# Side-chain changes in a minibinder against a YHS domain-containing protein

The target is a YHS domain-containing protein from Alphaproteobacteria.

Target sequence: MLTRRATIGLLAAAPVATFFGTHAARAAEPLTFQTNGIAINGIDPVGYFTDAAPVPGSANFAYDHNGATWHFANENNKMAFMGDPEKYGAKFGGYCAYAASLGYLAPTQPEAWTVYENRLYLNANLRARKLWLQDVPGNIAKGEANWPGILG

Starting binder sequence: GLTPEEEEALEEEMVDRAAEFIKTVQRIIAENPGASDAELKAKIKAAGRRFEAQARARFALSPDAMDFLSIFMRSFNRFVDREDQ

Predicted starting complex, target first:
């Protein structure tokens, strides 16, 4: 097993279950990237699959999930998300997938999106997306190893 | 104030700077194989303070870059400080 020093330098992995059991009062980062409680800048996550573009959601079609309010462009998209939030929800809570691969958190922007193998990934901006695209399977594997421990 | 293009350029530069800083942390660990965890943590914390100061000075005029930095530094500091527990 890699030592804690290698973990600091390569991956931000830590035992999550033991940590939460002792430090529940600490302010872990939110499970879902949100601004004023609204997930992923208010963009409809289902719209990336149906329209291949960032589609603004509306407060008129809203659903609370994983500690944030998600907005949808219409009732159909809201219902699709409710039926399968793991499929339609952004990986890594909607935080930057490139940052997650490096072991840290970053916010995301609507235009920096990728649907890969039926899952949604977001990035901090188009530069971060360009870097992430250099090794998608490798960066996903690293991000999955770091998630959810990078939340603290 | 900044044009939208200037703000976007700063936001993109922030991504590059954060990635470079993580590589610096990796290098500190690789170049000090005999150092104790306490010695490595001290070096890594010092590098983090320098990075944060430089980033705050460079990106002060971009609210989005500063938001990035805030989330990034909180995340980084949690893992560095966890070694004390």
């Amino acid at each position: 097993m890699l030592t804690r020093r290698a973990t600091i330098g390569l991956l931000a992995a830590a035992p999550v279950a033991t940590f939460f059991g002792t430090h529940a009062a600490r302010a872990a980062e939110p499970l879902t990237f949100q601004t004023n409680g609204i997930a992923i800048n208010g963009i409809d996550p289902v719209g990336y699959f149906t329209d291949a573009a960032p589609v603004p959601g509306s407060a008129n079609f809203a659903y609370d999930h994983n500690g944030a309010t998600w907005h949808f462009a219409n009732e159909n998209n809201k219902m699709a998300f409710m039926g399968d939030p793991e499929k339609y929800g952004a990986k890594f809570g909607g935080y930057c997938a490139y940052a997650a691969s490096l072991g840290y958190l970053a916010p995301t922007q609507p235009e920096a999106w990728t649907v890969y193998e039926n899952r949604l990934y977001l990035n901090a901006n188009l530069r971060a997306r360009k870097l992430w695209l250099q090794d998608v399977p490798g960066n996903i594997a690293k991000g999955e190893a770091n998630w959810p421990g990078i939340l603290g | 104030g900044l044009t939208p293009e200037e703000e976007e350029a700063l936001e993109e530069e922030m991504v590059d700077r954060a990635a470079e800083f993580i590589k610096t942390v990796q290098r500190i660990i690789a170049e000090n194989p005999g150092a104790s965890d306490a010695e490595l943590k001290a070096k890594i914390k010092a590098a983090g303070r320098r990075f944060e100061a430089q980033a705050r000075a460079r990106f002060a005029l971009s609210p989005d870059a500063m938001d990035f930095l805030s989330i990034f530094m909180r995340s980084f500091n949690r893992f560095v400080d966890r070694e004390d527990q």

The structures and binding effects described here, however plausible, are computed and not measured.

## The C-terminal part of helix 3

When Phe79→Arg is introduced into the binder, the predicted complex is far tighter. Phe79, in helix 3, lies against target Gly149 and Ile150. In a shifted pose, arginine instead meets target Tyr104 and hydrogen-bonds to the Gly103 backbone, suggesting that a long hydrogen-bond donor suits this site. The mutant becomes the parent sequence, the best design so far, on which subsequent changes are made and judged.

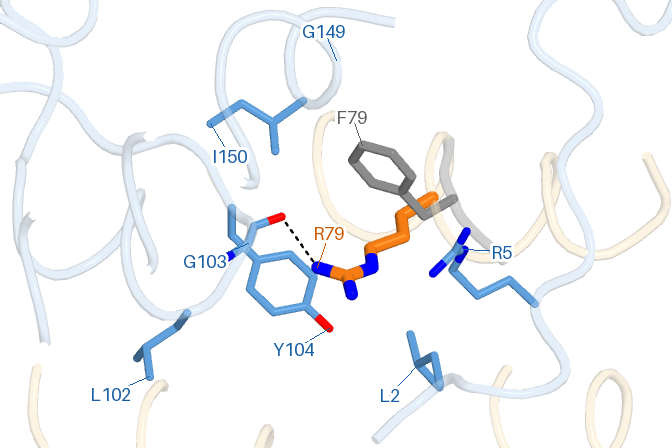
Phe79→Arg, with the old side chain in gray, the new in orange and target residues, including Gly103, Tyr104 and Ile150, in blue. The close-ups each come from a single predicted structure, whose polar contacts are dashed; the text follows the consensus of the predictions, so the two can differ.

Carrying Arg78→Val, the binder is expected to bind less readily. Arg78 forms a salt bridge with target Glu29 and a hydrogen bond to the Ala27 backbone. Valine only rests against target Gly152, and losing the polar contacts apparently outweighs any relief of repulsion from target Arg26.

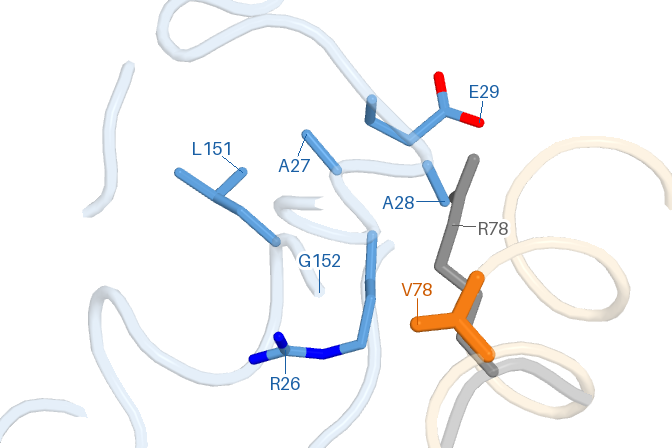
Arg78→Val with target Arg26, Ala27, Glu29 and Gly152.

The Ser75→Met mutant is predicted to bind far less tightly than the parent sequence. Ser75 fits against target Tyr104 and Leu105 and hydrogen-bonds to the Leu105 backbone. Methionine is longer and lacks the hydroxyl, which may explain why no reliable binding arrangement emerges.

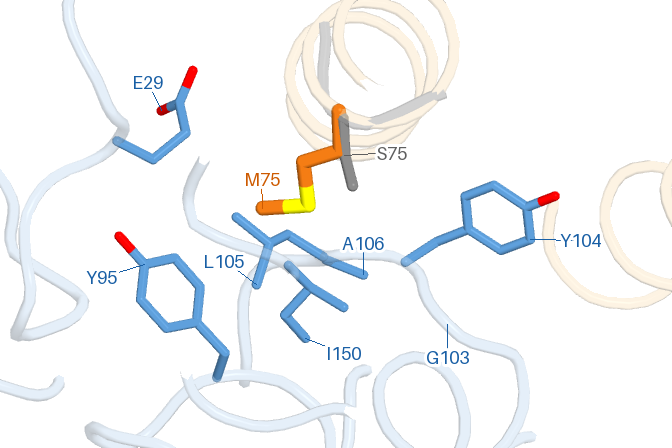
Ser75→Met, overlaid on the parent pose, with target Tyr104 and Leu105.

If Glu12→Asp + Asp37→Ala + Ser75→Ile were made, binding would probably be severely compromised. Binder Asp12 still touches target Arg127 and adds a hydrogen bond to Asn125, while residue 37 only grazes the target in either form. Ile75 contacts target Glu29 and Leu105 without serine's hydrogen bond, although its share of the loss cannot be separated.

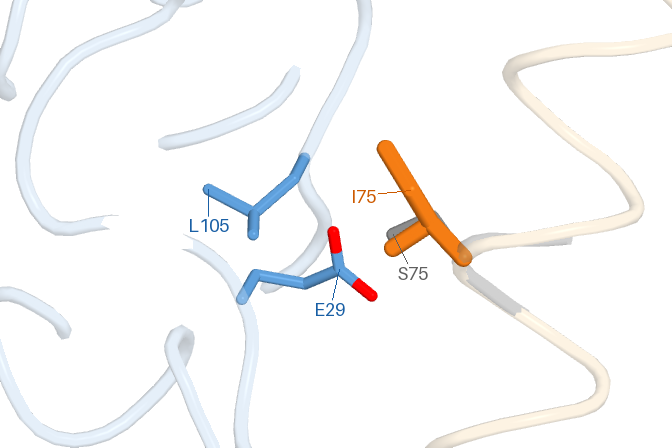
Ser75→Ile with target Glu29 and Leu105, the parent overlaid on the new pose.

## The target loops around Pro107 and Glu29

When Phe68→Asp is introduced, the modelled complex is far weaker. The binder's phenyl ring covers target Ala106, Pro107 and Ala124, whereas the mutant cannot be placed with confidence. Burying a carboxylate on this nonpolar patch is presumably costly.

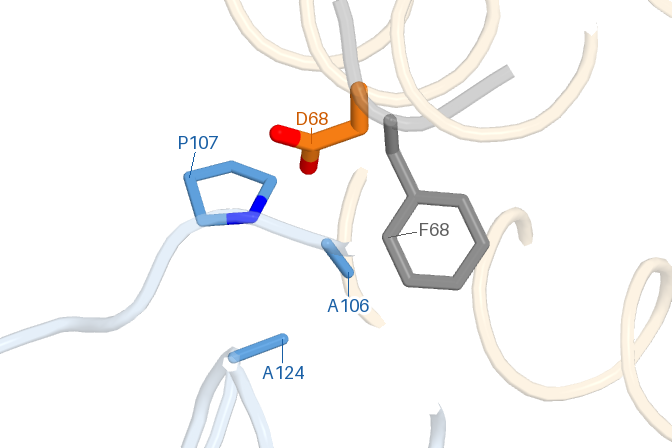
Phe68→Asp with target Ala106, Pro107 and Ala124.

With Asp67→Ile + Ser75→Glu + Glu83→Met, the binder is predicted to bind much less readily. In the parent sequence, Asp67 brushes target Pro107, Ser75 bonds to target Leu105, and Glu83 touches target Ala6. The mutant has no dependable pose, so contacts cannot show which change is responsible.

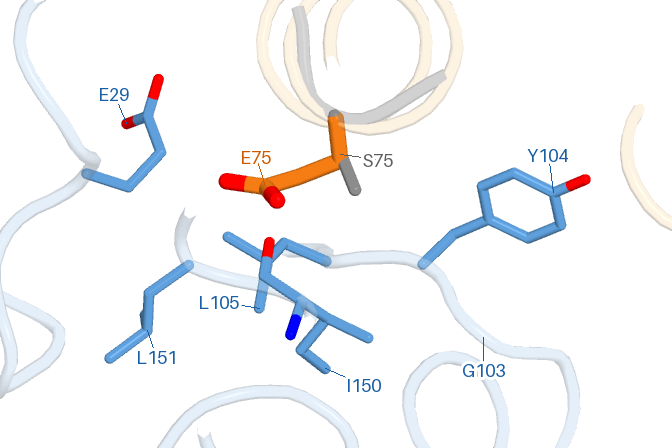
Ser75→Glu, overlaid on the parent pose, with target Glu29, Tyr104 and Leu105.

The computed complex of the Arg74→Tyr mutant is much looser than that of the parent sequence. Tyrosine lies against target Ala28 and Glu29 but cannot replace arginine's salt bridge to Glu29. As the pose moves, binder Arg78 also loses its bonds to target Glu29 and Ala27, so Arg74 may help position its neighbour.

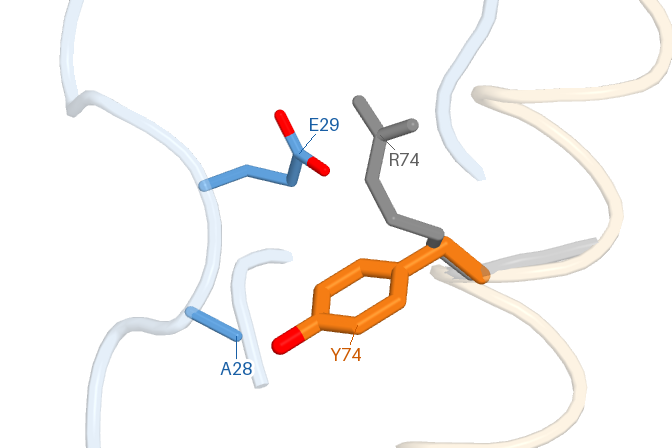
Arg74→Tyr with target Ala28 and Glu29, the parent overlaid on the new pose.

If Phe68→Trp + Phe72→Ile + Ser75→Phe were made, binding would be expected to suffer greatly. Trp68 gains target Tyr104 and Ala128 but leaves Pro107, Ile72 keeps the contact with Tyr104, and Phe75 touches Leu105 without bonding to it. The shifted binder also loses the hydrogen bond between its Glu11 and target Asn125. No single change can be blamed.

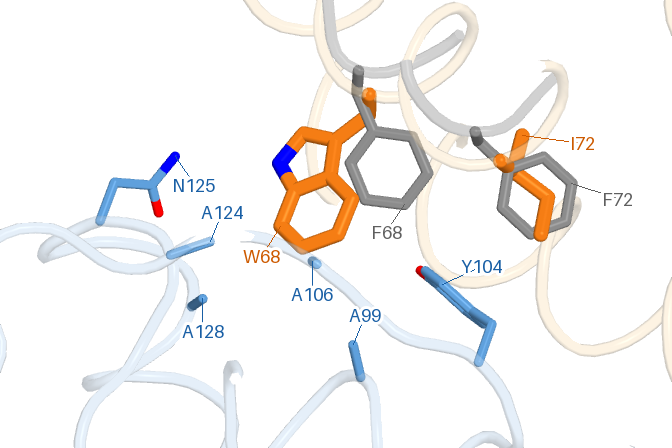
Phe68→Trp + Phe72→Ile with target Tyr104, Ala106, Ala124 and Ala128, the parent overlaid on the new pose.

When Phe68→Val is introduced, the predicted complex is much weaker. Valine retains target Pro107 but loses Ala106 and Ala124, and the pose shifts. Nonpolar character alone seems insufficient when the side chain is this short.

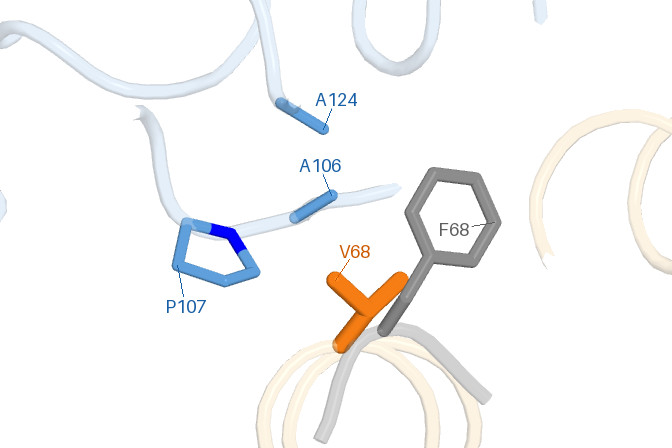
Phe68→Val with target Ala106, Pro107 and Ala124.

Bearing Arg78→Tyr, the binder is expected to engage the target far less readily. No trustworthy pose is obtained, but tyrosine, like valine, cannot form the salt bridge to target Glu29, which points to a need for positive charge.

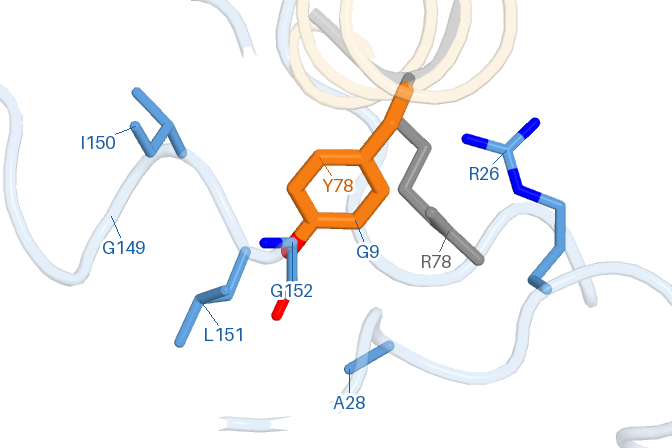
Arg78→Tyr, overlaid on the parent pose, with target Arg26, Ala28 and Gly152.

The Ser75→Tyr mutant binds far less tightly than the parent sequence in the prediction. Its ring reaches target Glu29, Leu105, Ala106 and Pro107, but the backbone hydrogen bond disappears, and binder Ile71 lifts away from Leu105 and Ala106. The added bulk appears to disrupt the surrounding fit.

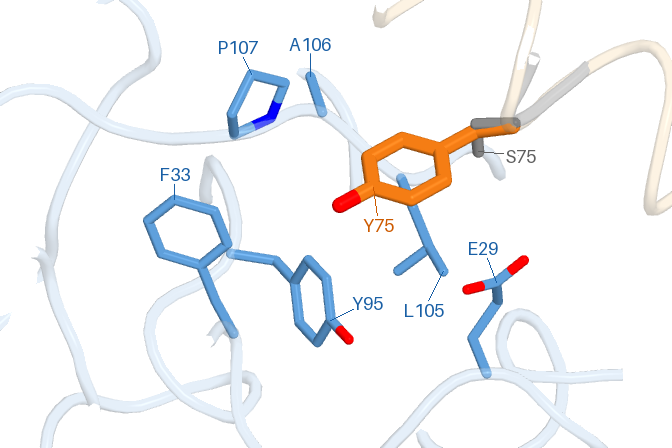
Ser75→Tyr with target Glu29, Leu105, Ala106 and Pro107, the parent overlaid on the new pose.

## The N-terminal and middle turns of helix 3

If Asp64→Tyr were made, predicted binding would improve. Aspartate only skims target Gln109. Tyrosine settles against target Pro107, Gln109 and Ala124 and hydrogen-bonds to the backbones of Pro107 and Ala124, so a ring with a polar tip seems well matched here. In the adjusted pose, binder Arg79 also bonds to the target's Leu102 backbone. Tyr64 joins the parent sequence.

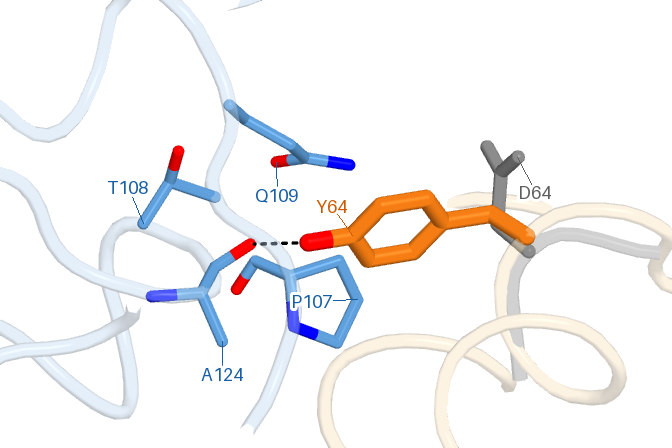
Asp64→Tyr with target Pro107, Gln109 and Ala124.

When Phe68→Met is introduced, the modelled complex is about as tight as before. Methionine keeps only target Pro107, and hydrogen bonds from binder Glu11 to target Gln109 and from binder Tyr64 to Pro107 are lost. The contacts do not explain this tolerance, although Tyr64, absent from the valine mutant, may now cover part of the patch. The parent sequence retains Phe68.

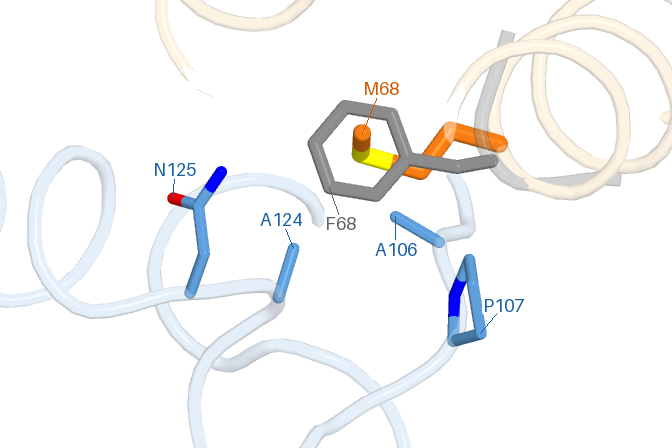
Phe68→Met with target Ala106, Pro107 and Ala124.

With Ser75→Phe alone, the binder is predicted to bind less readily. The ring meets target Leu11, Tyr104 and Ile150 in a shifted pose but gives up Leu105. Again, new packing seems a poor exchange for serine's close, hydrogen-bonded fit.

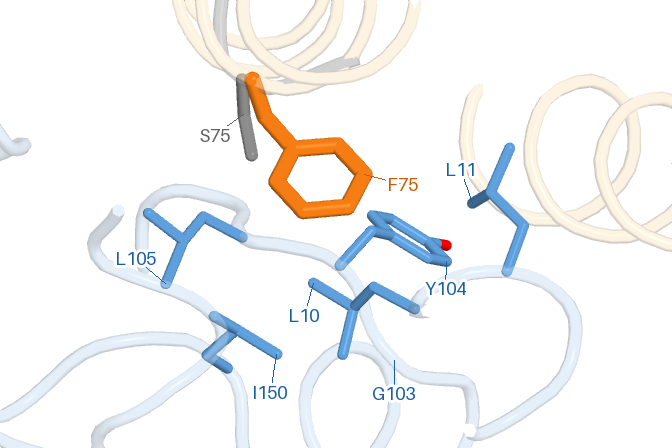
Ser75→Phe with target Leu11, Tyr104, Leu105 and Ile150, the parent overlaid on the new pose.

The Asn77→Tyr mutant is computed to bind about as tightly as the parent sequence. Neither side chain touches the target consistently, which probably explains the result, even though the pose moves. The change is not kept.

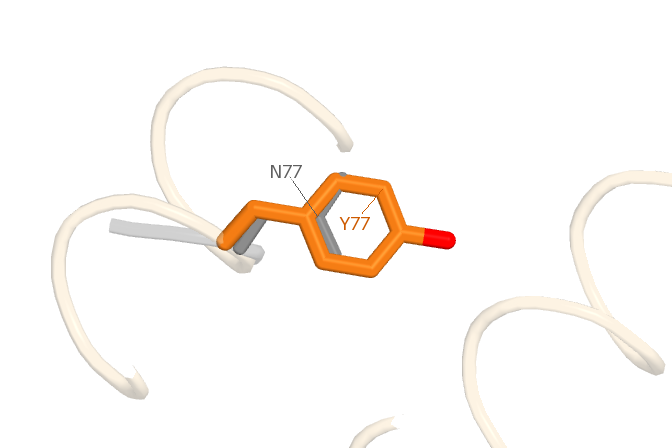
Asn77→Tyr, with no target residue near enough to be drawn.

If Arg74→Pro were made, predicted binding would fall sharply. The salt bridge to target Glu29 gives way to a glancing contact, and binder Ser75 parts from target Tyr104. Proline may also distort helix 3, but loss of charge is what it shares with the tyrosine mutant.

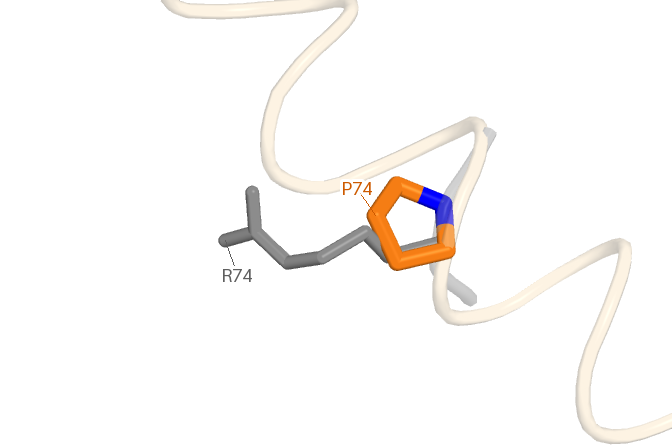
Arg74→Pro, the parent overlaid on the new pose, with no target residue near enough to be drawn.

## The helices around target Tyr104 and Leu105

When Ile22→His + Ile44→Leu + Ile71→Leu is introduced, the predicted complex is tighter. His22, in helix 1, preserves contact with target Leu102 and Tyr104 and adds a hydrogen bond to Tyr104. Leu71 keeps target Leu105, Ala106 and Pro107 while extending to Glu29 and Tyr95, and residue 44 makes no lasting contact in either form. The pose shifts, and the backbones of binder Phe72 and target Leu105 form a hydrogen bond. No single change can be credited, and all three enter the parent sequence.

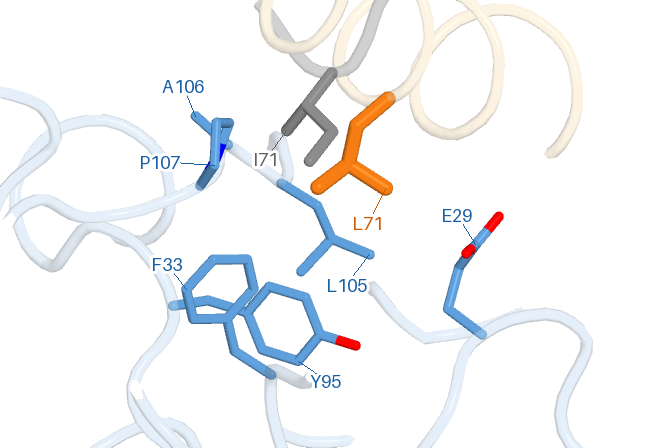
Ile71→Leu with target Glu29, Tyr95, Leu105, Ala106 and Pro107.

Carrying His22→Lys, the binder is expected to bind much as before. Lysine still lies against target Leu102 and Tyr104 but hydrogen-bonds to the Leu102 backbone in place of Tyr104, apparently an even trade. His22 is retained.

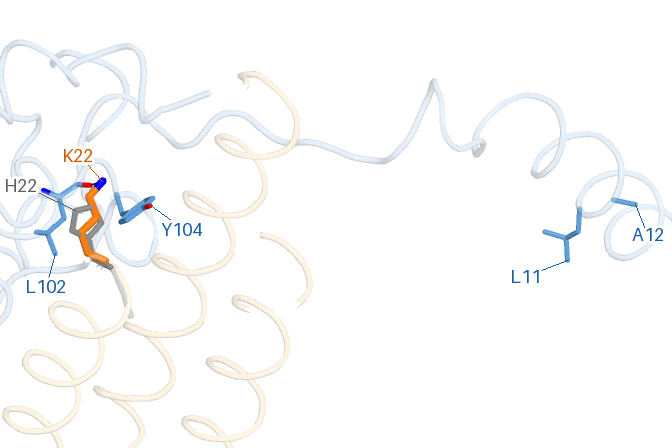
His22→Lys with target Leu102 and Tyr104.

## The interface as a whole

The best design carries Ile22→His + Ile44→Leu + Asp64→Tyr + Ile71→Leu + Phe79→Arg. Its interface is modelled with confidence, and it is predicted to bind far better than the starting binder.

Final binder sequence: GLTPEEEEALEEEMVDRAAEFHKTVQRIIAENPGASDAELKAKLKAAGRRFEAQARARFALSPYAMDFLSLFMRSFNRRVDREDQ

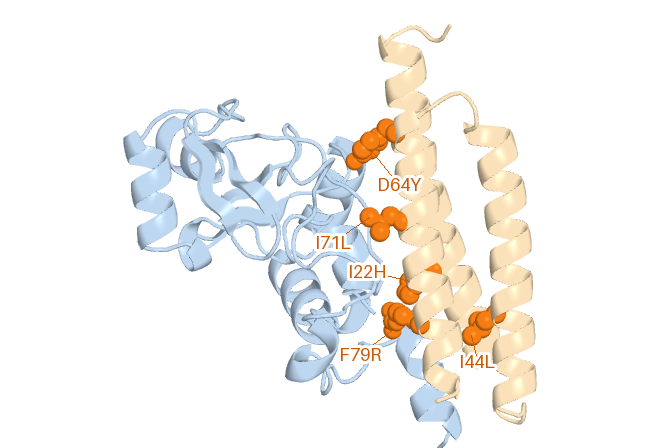
The final complex, with the target in pale blue, the binder in pale orange and side chains that differ from the start as orange spheres.

The predictions favor a binder whose helix 3 follows the target loop from Gly103 to Pro107 and hydrogen-bonds to its backbone, through tyrosine at 64, a small serine at 75 and arginine at 79. Between these, binder Phe68, Leu71 and Phe72 supply nonpolar packing, with methionine tolerated at 68 in a design carrying Tyr64. Arginines at 74 and 78 pair with target Glu29. On helix 1, histidine or lysine at 22 suits target Leu102 and Tyr104, while binder Glu11 and Asp16 make polar contacts with target Gln109 and Arg127, respectively.

The same predictions argue against larger side chains at binder position 75, aspartate or valine at 68, and removal of the positive charge at 74 or 78, even where the replacement touches more of the target.